The target was a TnsA endonuclease N-terminal domain-containing protein from Actinomycetes.

Target sequence: MGDVVWAQFCSPAGRLIERPASELCRERLEEREPVWKPQRYKGRRAIATWWRLADQVRHAGCATLGALDAALSLEFDTEVATFAGWPMRLRWEGGAEGCVPDFFARLKDGRGRVVVCQPGGREAADRASTRGLLEAAGKQAGWQVRMHTGMGDAVVTRNRQRLSRFRHARLADADTARVLHQVFAQPRPLDDGVAVSGLPRLSTTARAHHLIWRRELLIDWASPFVPARSLVWSPQEAC

Starting minibinder: MKKKKTKKELLSRLASLYLDMIYDGDLDDEEIEEFIEELERLENSDDNSDKTKEEIEFLRTELNEKMKFRRRR

Folding the sequences together gives this model.
């Protein structure tokens, strides 16, 4: 059948090129400039929120709160190596203008993942057409396709949102991490551990949150995180 | 009017503003202006301990990064 999907994306040189999806399994879409940016004009709110990736060099644009939550989920996902926003425009061969996925992620095992957030208010027919196109693209290119339809448990989501503020690489400090792993060798409240560390309170608190975000220090993500009471501990290593 | 804050009180207020910025999203314009003013007061003080100097440098770095992101909005 003539159900070929084409993808338009930025080449490394920054030019828009178009290729069949079947040729793109190994294409480094996660390293390309976005093919689309929300347009802002008077009387309309087109919020382009930029998610700063943990490497502090790249940003991924987020047009909605759902896209922001999806970016947070990708950044937290230990299977994801990196991702880019608005990576390509997909369409059927010979078809009209198709869709632009919110993100393309490269997994640590080398697979690609396309992520699309469902905007509120879209008609069911448009969603079904977009889903069919995305599923075909994924099958042809060997990508996972994920529809980001909402948030999971409210407490876990709130904890992830709060801790994500501390994801940035500039918060890493090896000397602080070494001290904190010793201080939290046994479970204790975050504030108590920071206090006994002898290090400056504010910066050390921020760096402890960074280690929690990285899962180098552990917490119970299913309970509201409260620094004065919530236990933090270093993982036990197997010999 | 309010009493002039001690350095301890200034750091405590800045810590609160920083945590609000990180946990609950952006500070509003008044809070940003307060953060800038209080941080400048601490930076201009002559007698800061080494720990306090480290906290000031940390807060300055965090504010600068936040202002870069804010401008892109």
């Amino acid at each position: 059948m003539g159900d070929v999907v084409w993808a338009q994306f930025c080449s490394p040189a920054g030019r828009l090129i178009e290729r069949p999806a079947s040729e793109l399994c190994r294409e480094r879409l996660e390293e390309r400039e976005p093919v689309w940016k929300p347009q802002r004009y008077k009387g309309r709110r087109a919020i382009a929120t930029w998610w700063r990736l943990a490497d502090q060099v790249r940003h991924a644009g987020c047009a909605t709160l759902g896209a922001l939550d999806a970016a947070l989920s990708l950044e937290f996902d230990t299977e994801v190596a990196t991702f880019a926003g608005w990576p390509m425009r997909l369409r059927w061969e010979g078809g009209a203008e198709g869709c632009v996925p919110d993100f393309f992620a490269r997994l640590k095992d080398g697979r690609g993942r396309v992520v699309v957030c469902q905007p509120g208010g879209r008609e069911a027919a448009d969603r079904a057409s977009t889903r069919g196109l995305l599923e075909a693209a994924g099958k042809q290119a060997g990508w996972q396709v994920r529809m980001h339809t909402g948030m999971g448990d409210a407490v876990v989501t709130r904890n992830r949102q709060r801790l994500s503020r501390f994801r940035h690489a500039r918060l890493a400090d090896a000397d602080t991490a070494r001290v904190l792993h010793q201080v939290f060798a046994q479970p204790r409240p975050l504030d108590d551990g920071v206090a006994v560390s002898g290090l400056p309170r504010l910066s050390t608190t921020a760096r402890a949150h960074h280690l929690i975000w990285r899962r180098e220090l552990l917490i119970d993500w299913a309970s509201p995180f409260v620094p004065a009471r919530s236990l933090v501990w270093s993982p036990q290593e197997a010999c | 009017m309010k009493k002039k804050k001690t350095k301890k009180e200034l750091l405590s207020r800045l810590a609160s503003l920083y945590l609000d910025m990180i946990y609950d999203g952006d500070l509003d314009d008044e809070e940003i202006e307060e953060f800038i003013e209080e941080l400048e007061r601490l930076e201009n003080s002559d007698d800061n301990s080494d720990k306090t100097k480290e906290e000031i440098e940390f807060l300055r770095t965090e504010l600068n990064e936040k202002m870069k992101f804010r401008r892109r909005r």

Nothing was tested at the bench; all structures and effects on binding were computed predictions.

When K51R was introduced in the first step, the predicted complex was weaker. Like lysine, arginine at this site in the binder's third helix hydrogen-bonded to the backbone of target Gly198 and lay against Pro200. Elsewhere, binder Phe69 gained contact with target Arg52, but binder Tyr18 left target Ala206 and binder Glu55 lost its hydrogen bond to the backbone of target Arg201. These losses may explain why the starting design remained the incumbent, the best so far.

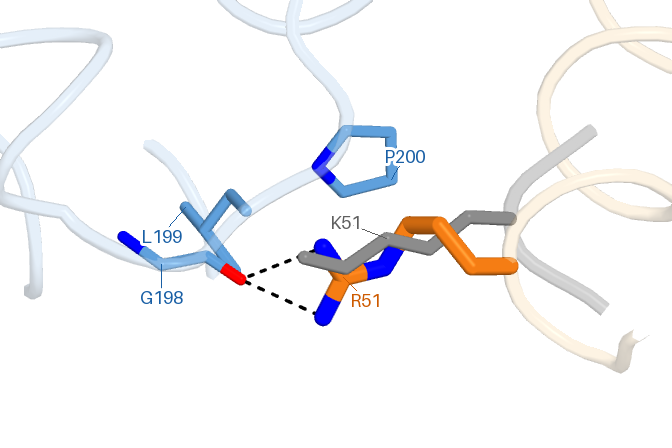
K51R beside target Gly198 and Pro200, with the old side chain gray, the new one orange and target residues blue. These views use one predicted model apiece and draw its polar contacts as dashes; the discussion ignores those that don't recur across predictions.

The binder was next modified through A15S, and its predicted affinity held about steady. In the first helix, serine rested against target Leu202 as alanine had, so the added hydroxyl seemed tolerated. The swap was not kept.

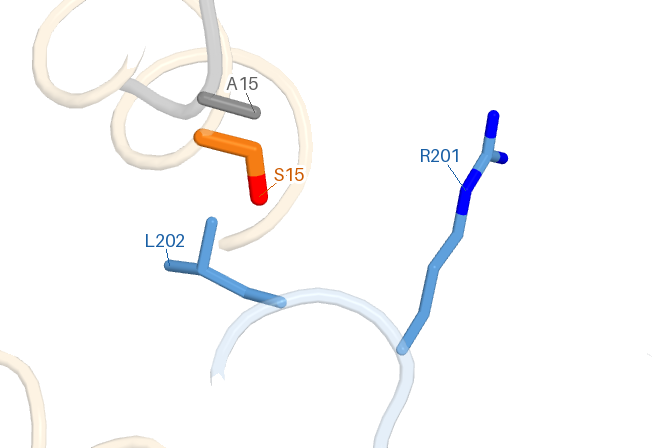
A15S beside target Arg201 and Leu202.

On the next prediction, E62D made binding far weaker. Glu62, in the binder's third helix, had formed a salt bridge with target Arg170, whereas the variant could not be placed reliably. Aspartate keeps the charge but is one methylene shorter, so it may have lacked the reach.

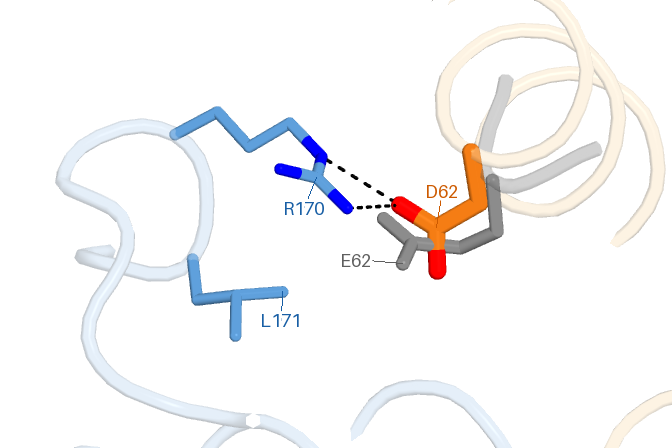
E62D near target Arg170 and Leu171.

After Y23Q and E55I together, the modelled affinity was far lower. In the first helix, binder Tyr23 had touched target Arg162, Phe166 and His209, hydrogen-bonding to the last. In the third, binder Glu55 had hydrogen-bonded to the backbone of target Arg201, Leu202 and Ser203 and to the Ser203 side chain. The variant's position was uncertain, and the damage could not be assigned to either swap.

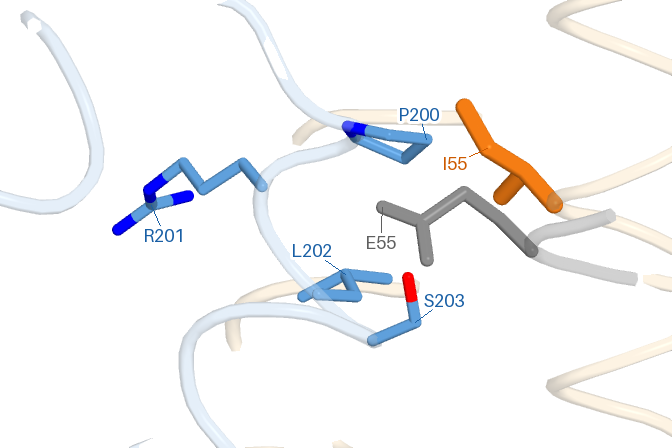
E55I with target Pro200 through Ser203.

When E55D was introduced, the predicted complex was about as tight as before, and the incumbent stayed. Aspartate preserved glutamate's hydrogen bonds and its packing against target Pro200 and Leu202. Unlike position 62, this site apparently accepted a carboxylate on a shorter stem.

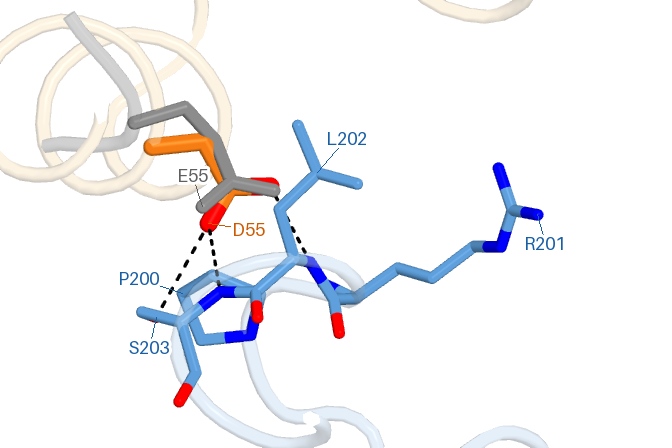
E55D with target Pro200 through Ser203.

The next swap was E65R, and the computed affinity fell. Glu65, in the binder's third helix, had formed a salt bridge with target Arg52 and leaned on target Arg170. Arginine still touched Arg170, but it gave up the bridge and brought like charges together, a plausible source of the loss.

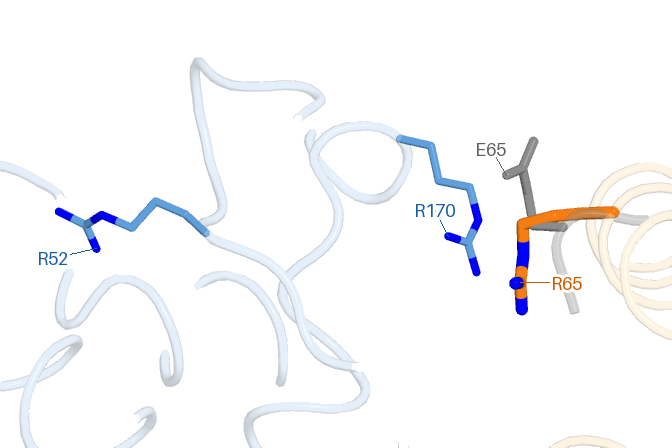
E65R near target Arg52 and Arg170.

According to the prediction, A15W made binding far weaker. Alanine had fitted against target Leu202, but no dependable arrangement emerged with tryptophan. Its large, rigid rings probably exceeded the space available.

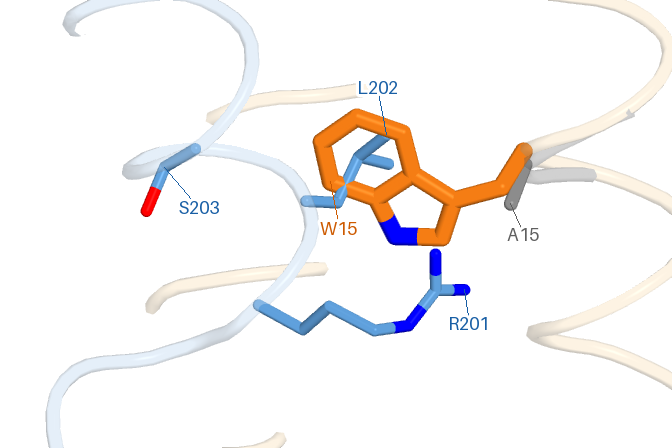
A15W laid onto the earlier design's pose, with target Arg201, Leu202 and Ser203.

After E55V, the expected affinity was lower. Valine retained contact with target Pro200 but lost Leu202 and all of glutamate's hydrogen bonds, and binder Ile22 no longer packed against target Arg165. A hydrocarbon side chain cannot accept hydrogen bonds, which likely mattered beside this stretch of target backbone.

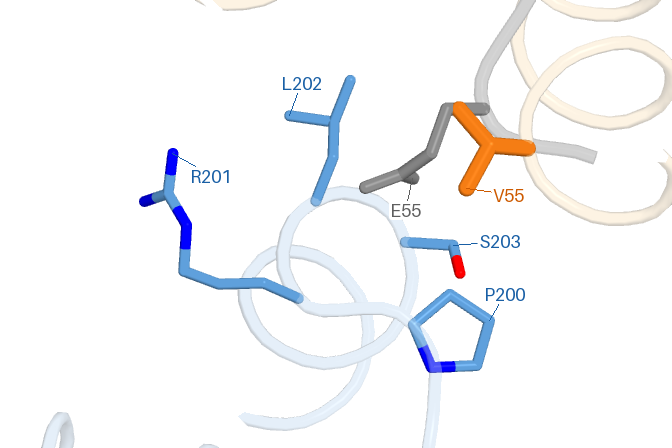
E55V with target Pro200 through Ser203.

When E55Q was introduced, the modelled complex was weaker. Glutamine touched target Pro200 but hydrogen-bonded only to the backbone of Leu202, while binder Phe69 picked up target Arg52. Because glutamine nearly matches glutamate in shape, the result suggested that the charged carboxylate itself mattered.

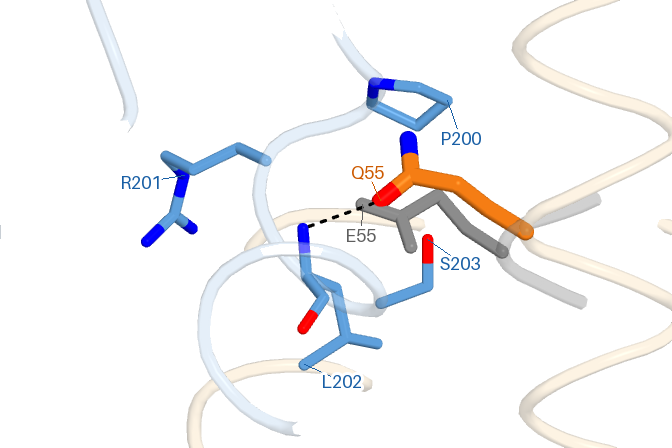
E55Q with target Pro200 through Ser203.

The binder was then modified through F58Y and R73H, and its predicted affinity fell. Phe58, in its third helix, had nestled among target Leu171, Leu202, Ser203 and Ala206, while its terminal Arg73 had made no lasting contact. A hydroxyl may have suited that largely nonpolar patch poorly, but the variant's placement was unreliable and neither swap was tried alone.

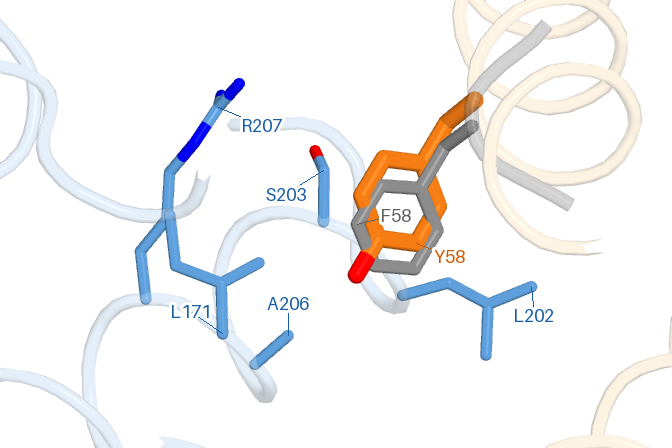
F58Y among target Leu171, Leu202, Ser203, Ala206 and Arg207.

On the next prediction, E55K made binding far weaker, with no trustworthy model of the complex. Glutamate had accepted hydrogen bonds from target Arg201 through Ser203. Lysine, a positively charged donor, presumably could not take over that role.

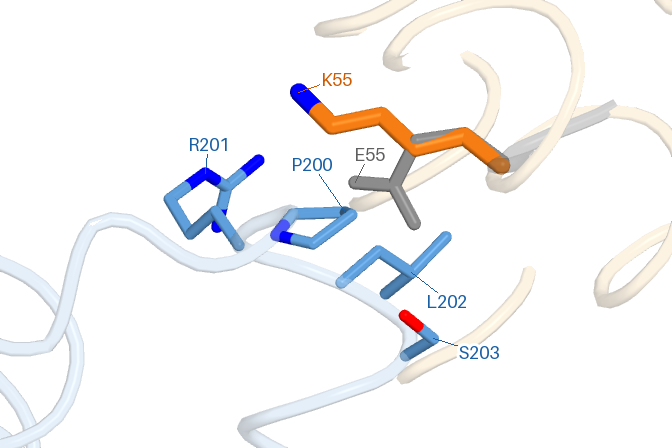
E55K laid onto the earlier design's pose, with target Pro200 through Ser203.

After A15L, the computed affinity was about the same. Leucine kept alanine's contact with target Leu202 and also reached Arg201. The position evidently had room for a longer side chain, but the extra contact did not unseat the incumbent.

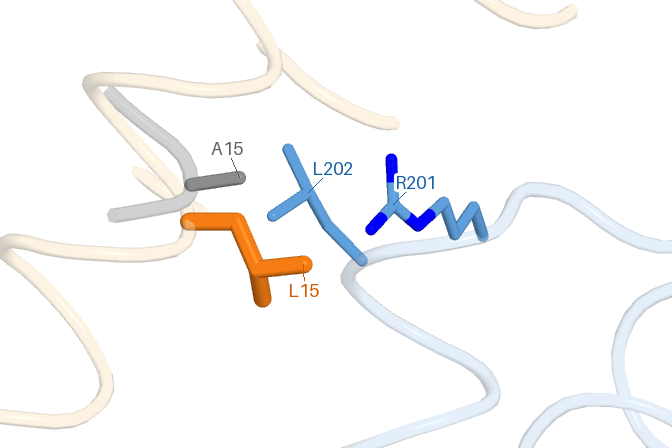
A15L beside target Arg201 and Leu202.

When E55M was introduced, the predicted complex was far weaker, and its geometry was unresolved. Methionine offers similar length without the carboxylate that had engaged the target backbone, again pointing to a need for an acid. The contacts did not explain why it fared worse than valine.

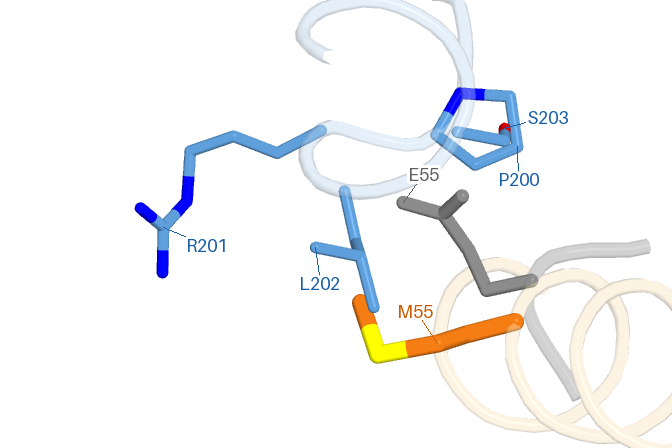
E55M with target Pro200 through Ser203.

The next step brought A15V, and the modelled affinity fell. Valine still touched target Leu202, but binder Tyr18 lost target Ala206, and binder Lys68 approached the similarly charged target Arg52. Since leucine had been tolerated, valine's branching close to the backbone, often awkward in a helix, was a likelier cause than size.

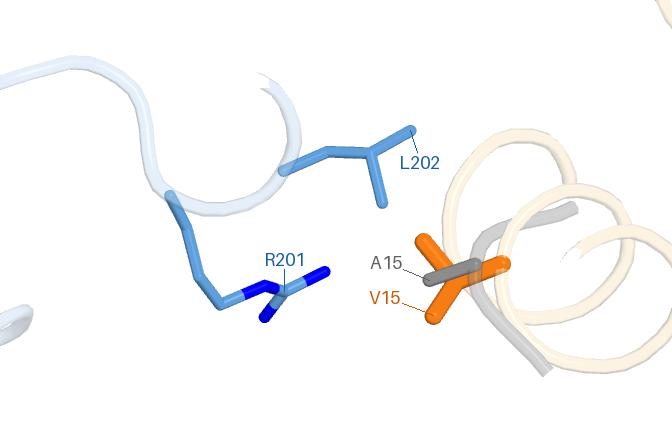
A15V beside target Arg201 and Leu202.

By prediction, I22M made binding stronger, and this variant became the incumbent. In the binder's first helix, methionine lay against target Arg165 and Phe166 as isoleucine had, although the hydrogen bond from this position's backbone to Arg165 disappeared. The contacts did not explain the gain; a flexible, unbranched chain may have fitted more comfortably.

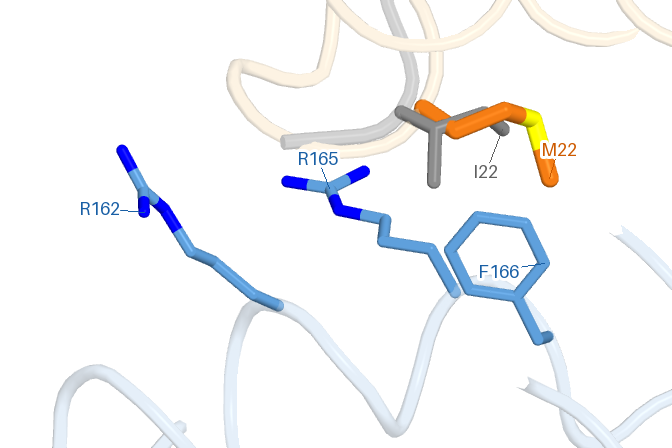
I22M near target Arg162, Arg165 and Phe166.

After A15S and L19F were added, the predicted affinity was higher, and both swaps joined I22M in the incumbent. Leu19, in the binder's first helix, had only grazed target Phe166 and His209, whereas phenylalanine settled against target Phe166, Leu202, Thr205 and Ala206. Binder Ser15 kept contact with target Leu202, while binder Tyr18 lost it. As A15S alone had made little difference earlier, the ring's fuller packing was the likelier contributor, though L19F was never tried separately.

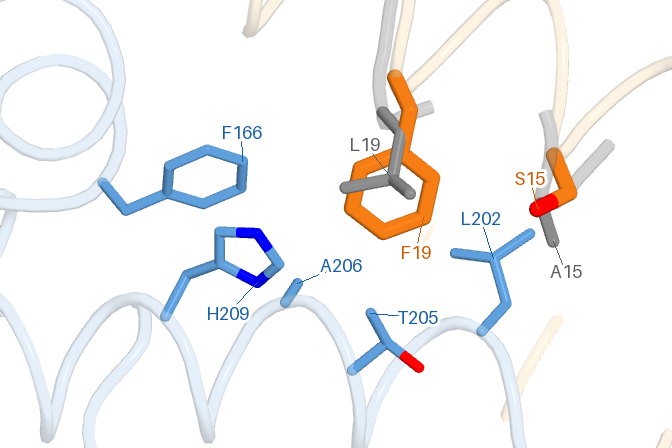
L19F and A15S with target Phe166, Leu202, Thr205, Ala206 and His209.

When M21E and E65Y were introduced, the computed affinity was little different, and neither was kept. Binder position 21, in the first helix, still hydrogen-bonded to target Arg165 through its backbone, which requires no particular side chain. Binder Tyr65 rested on target Arg170 like the incumbent's Glu65, which by now lacked its bridge to target Arg52.

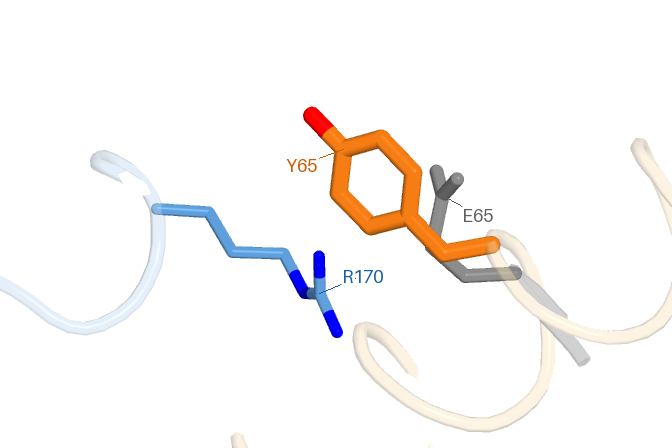
E65Y beside target Arg170.

After E54A, the expected affinity was about the same, and the incumbent stood. Glu54, in the binder's third helix, had packed against target Pro200, which alanine scarcely reached. That contact apparently contributed little.

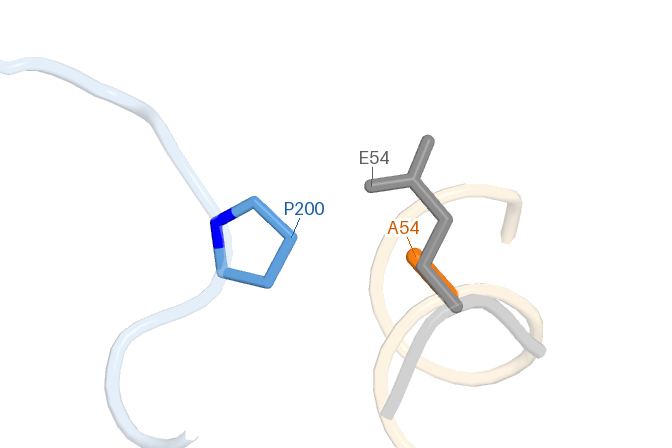
E54A beside target Pro200.

The best design carried A15S, L19F and I22M. It was predicted to bind far better than the starting design, with a confidently modelled interface.

Final minibinder: MKKKKTKKELLSRLSSLYFDMMYDGDLDDEEIEEFIEELERLENSDDNSDKTKEEIEFLRTELNEKMKFRRRR

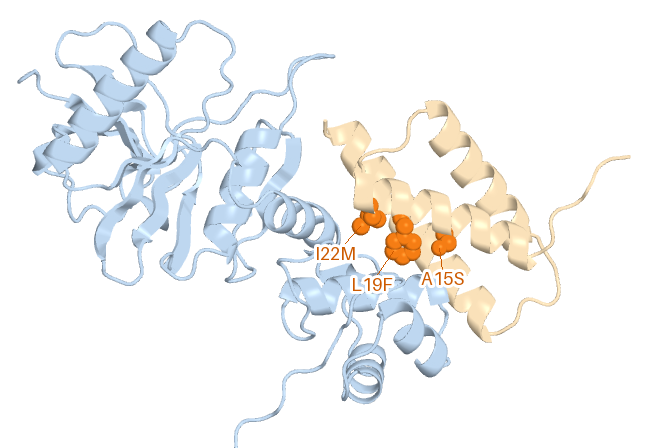
The whole final complex, with the target pale blue, the binder pale orange and side chains that differ from the start as orange spheres.

Against this target, the predictions favored nonpolar packing supported by well-placed acids. In the binder's first helix, Phe19, Met22 and Tyr23 gathered around target Phe166, with Phe19 also reaching Leu202 and Ala206. From the third helix, binder Phe58 covered the target surface around Leu171, Leu202 and Ala206. Binder position 55 called for glutamate or aspartate to engage the backbone of target Arg201 through Ser203, and position 62 preferred the longer glutamate opposite target Arg170.

Binder position 15 accepted alanine, serine or leucine, and positions 21, 54 and 65 allowed some variation. The predictions disfavored neutral or positive side chains at 55, a shortened acid at 62, valine or tryptophan at 15, and arginine at 51 or 65. They also gave reason to preserve binder Tyr23 and Phe58, although that evidence came only from paired swaps.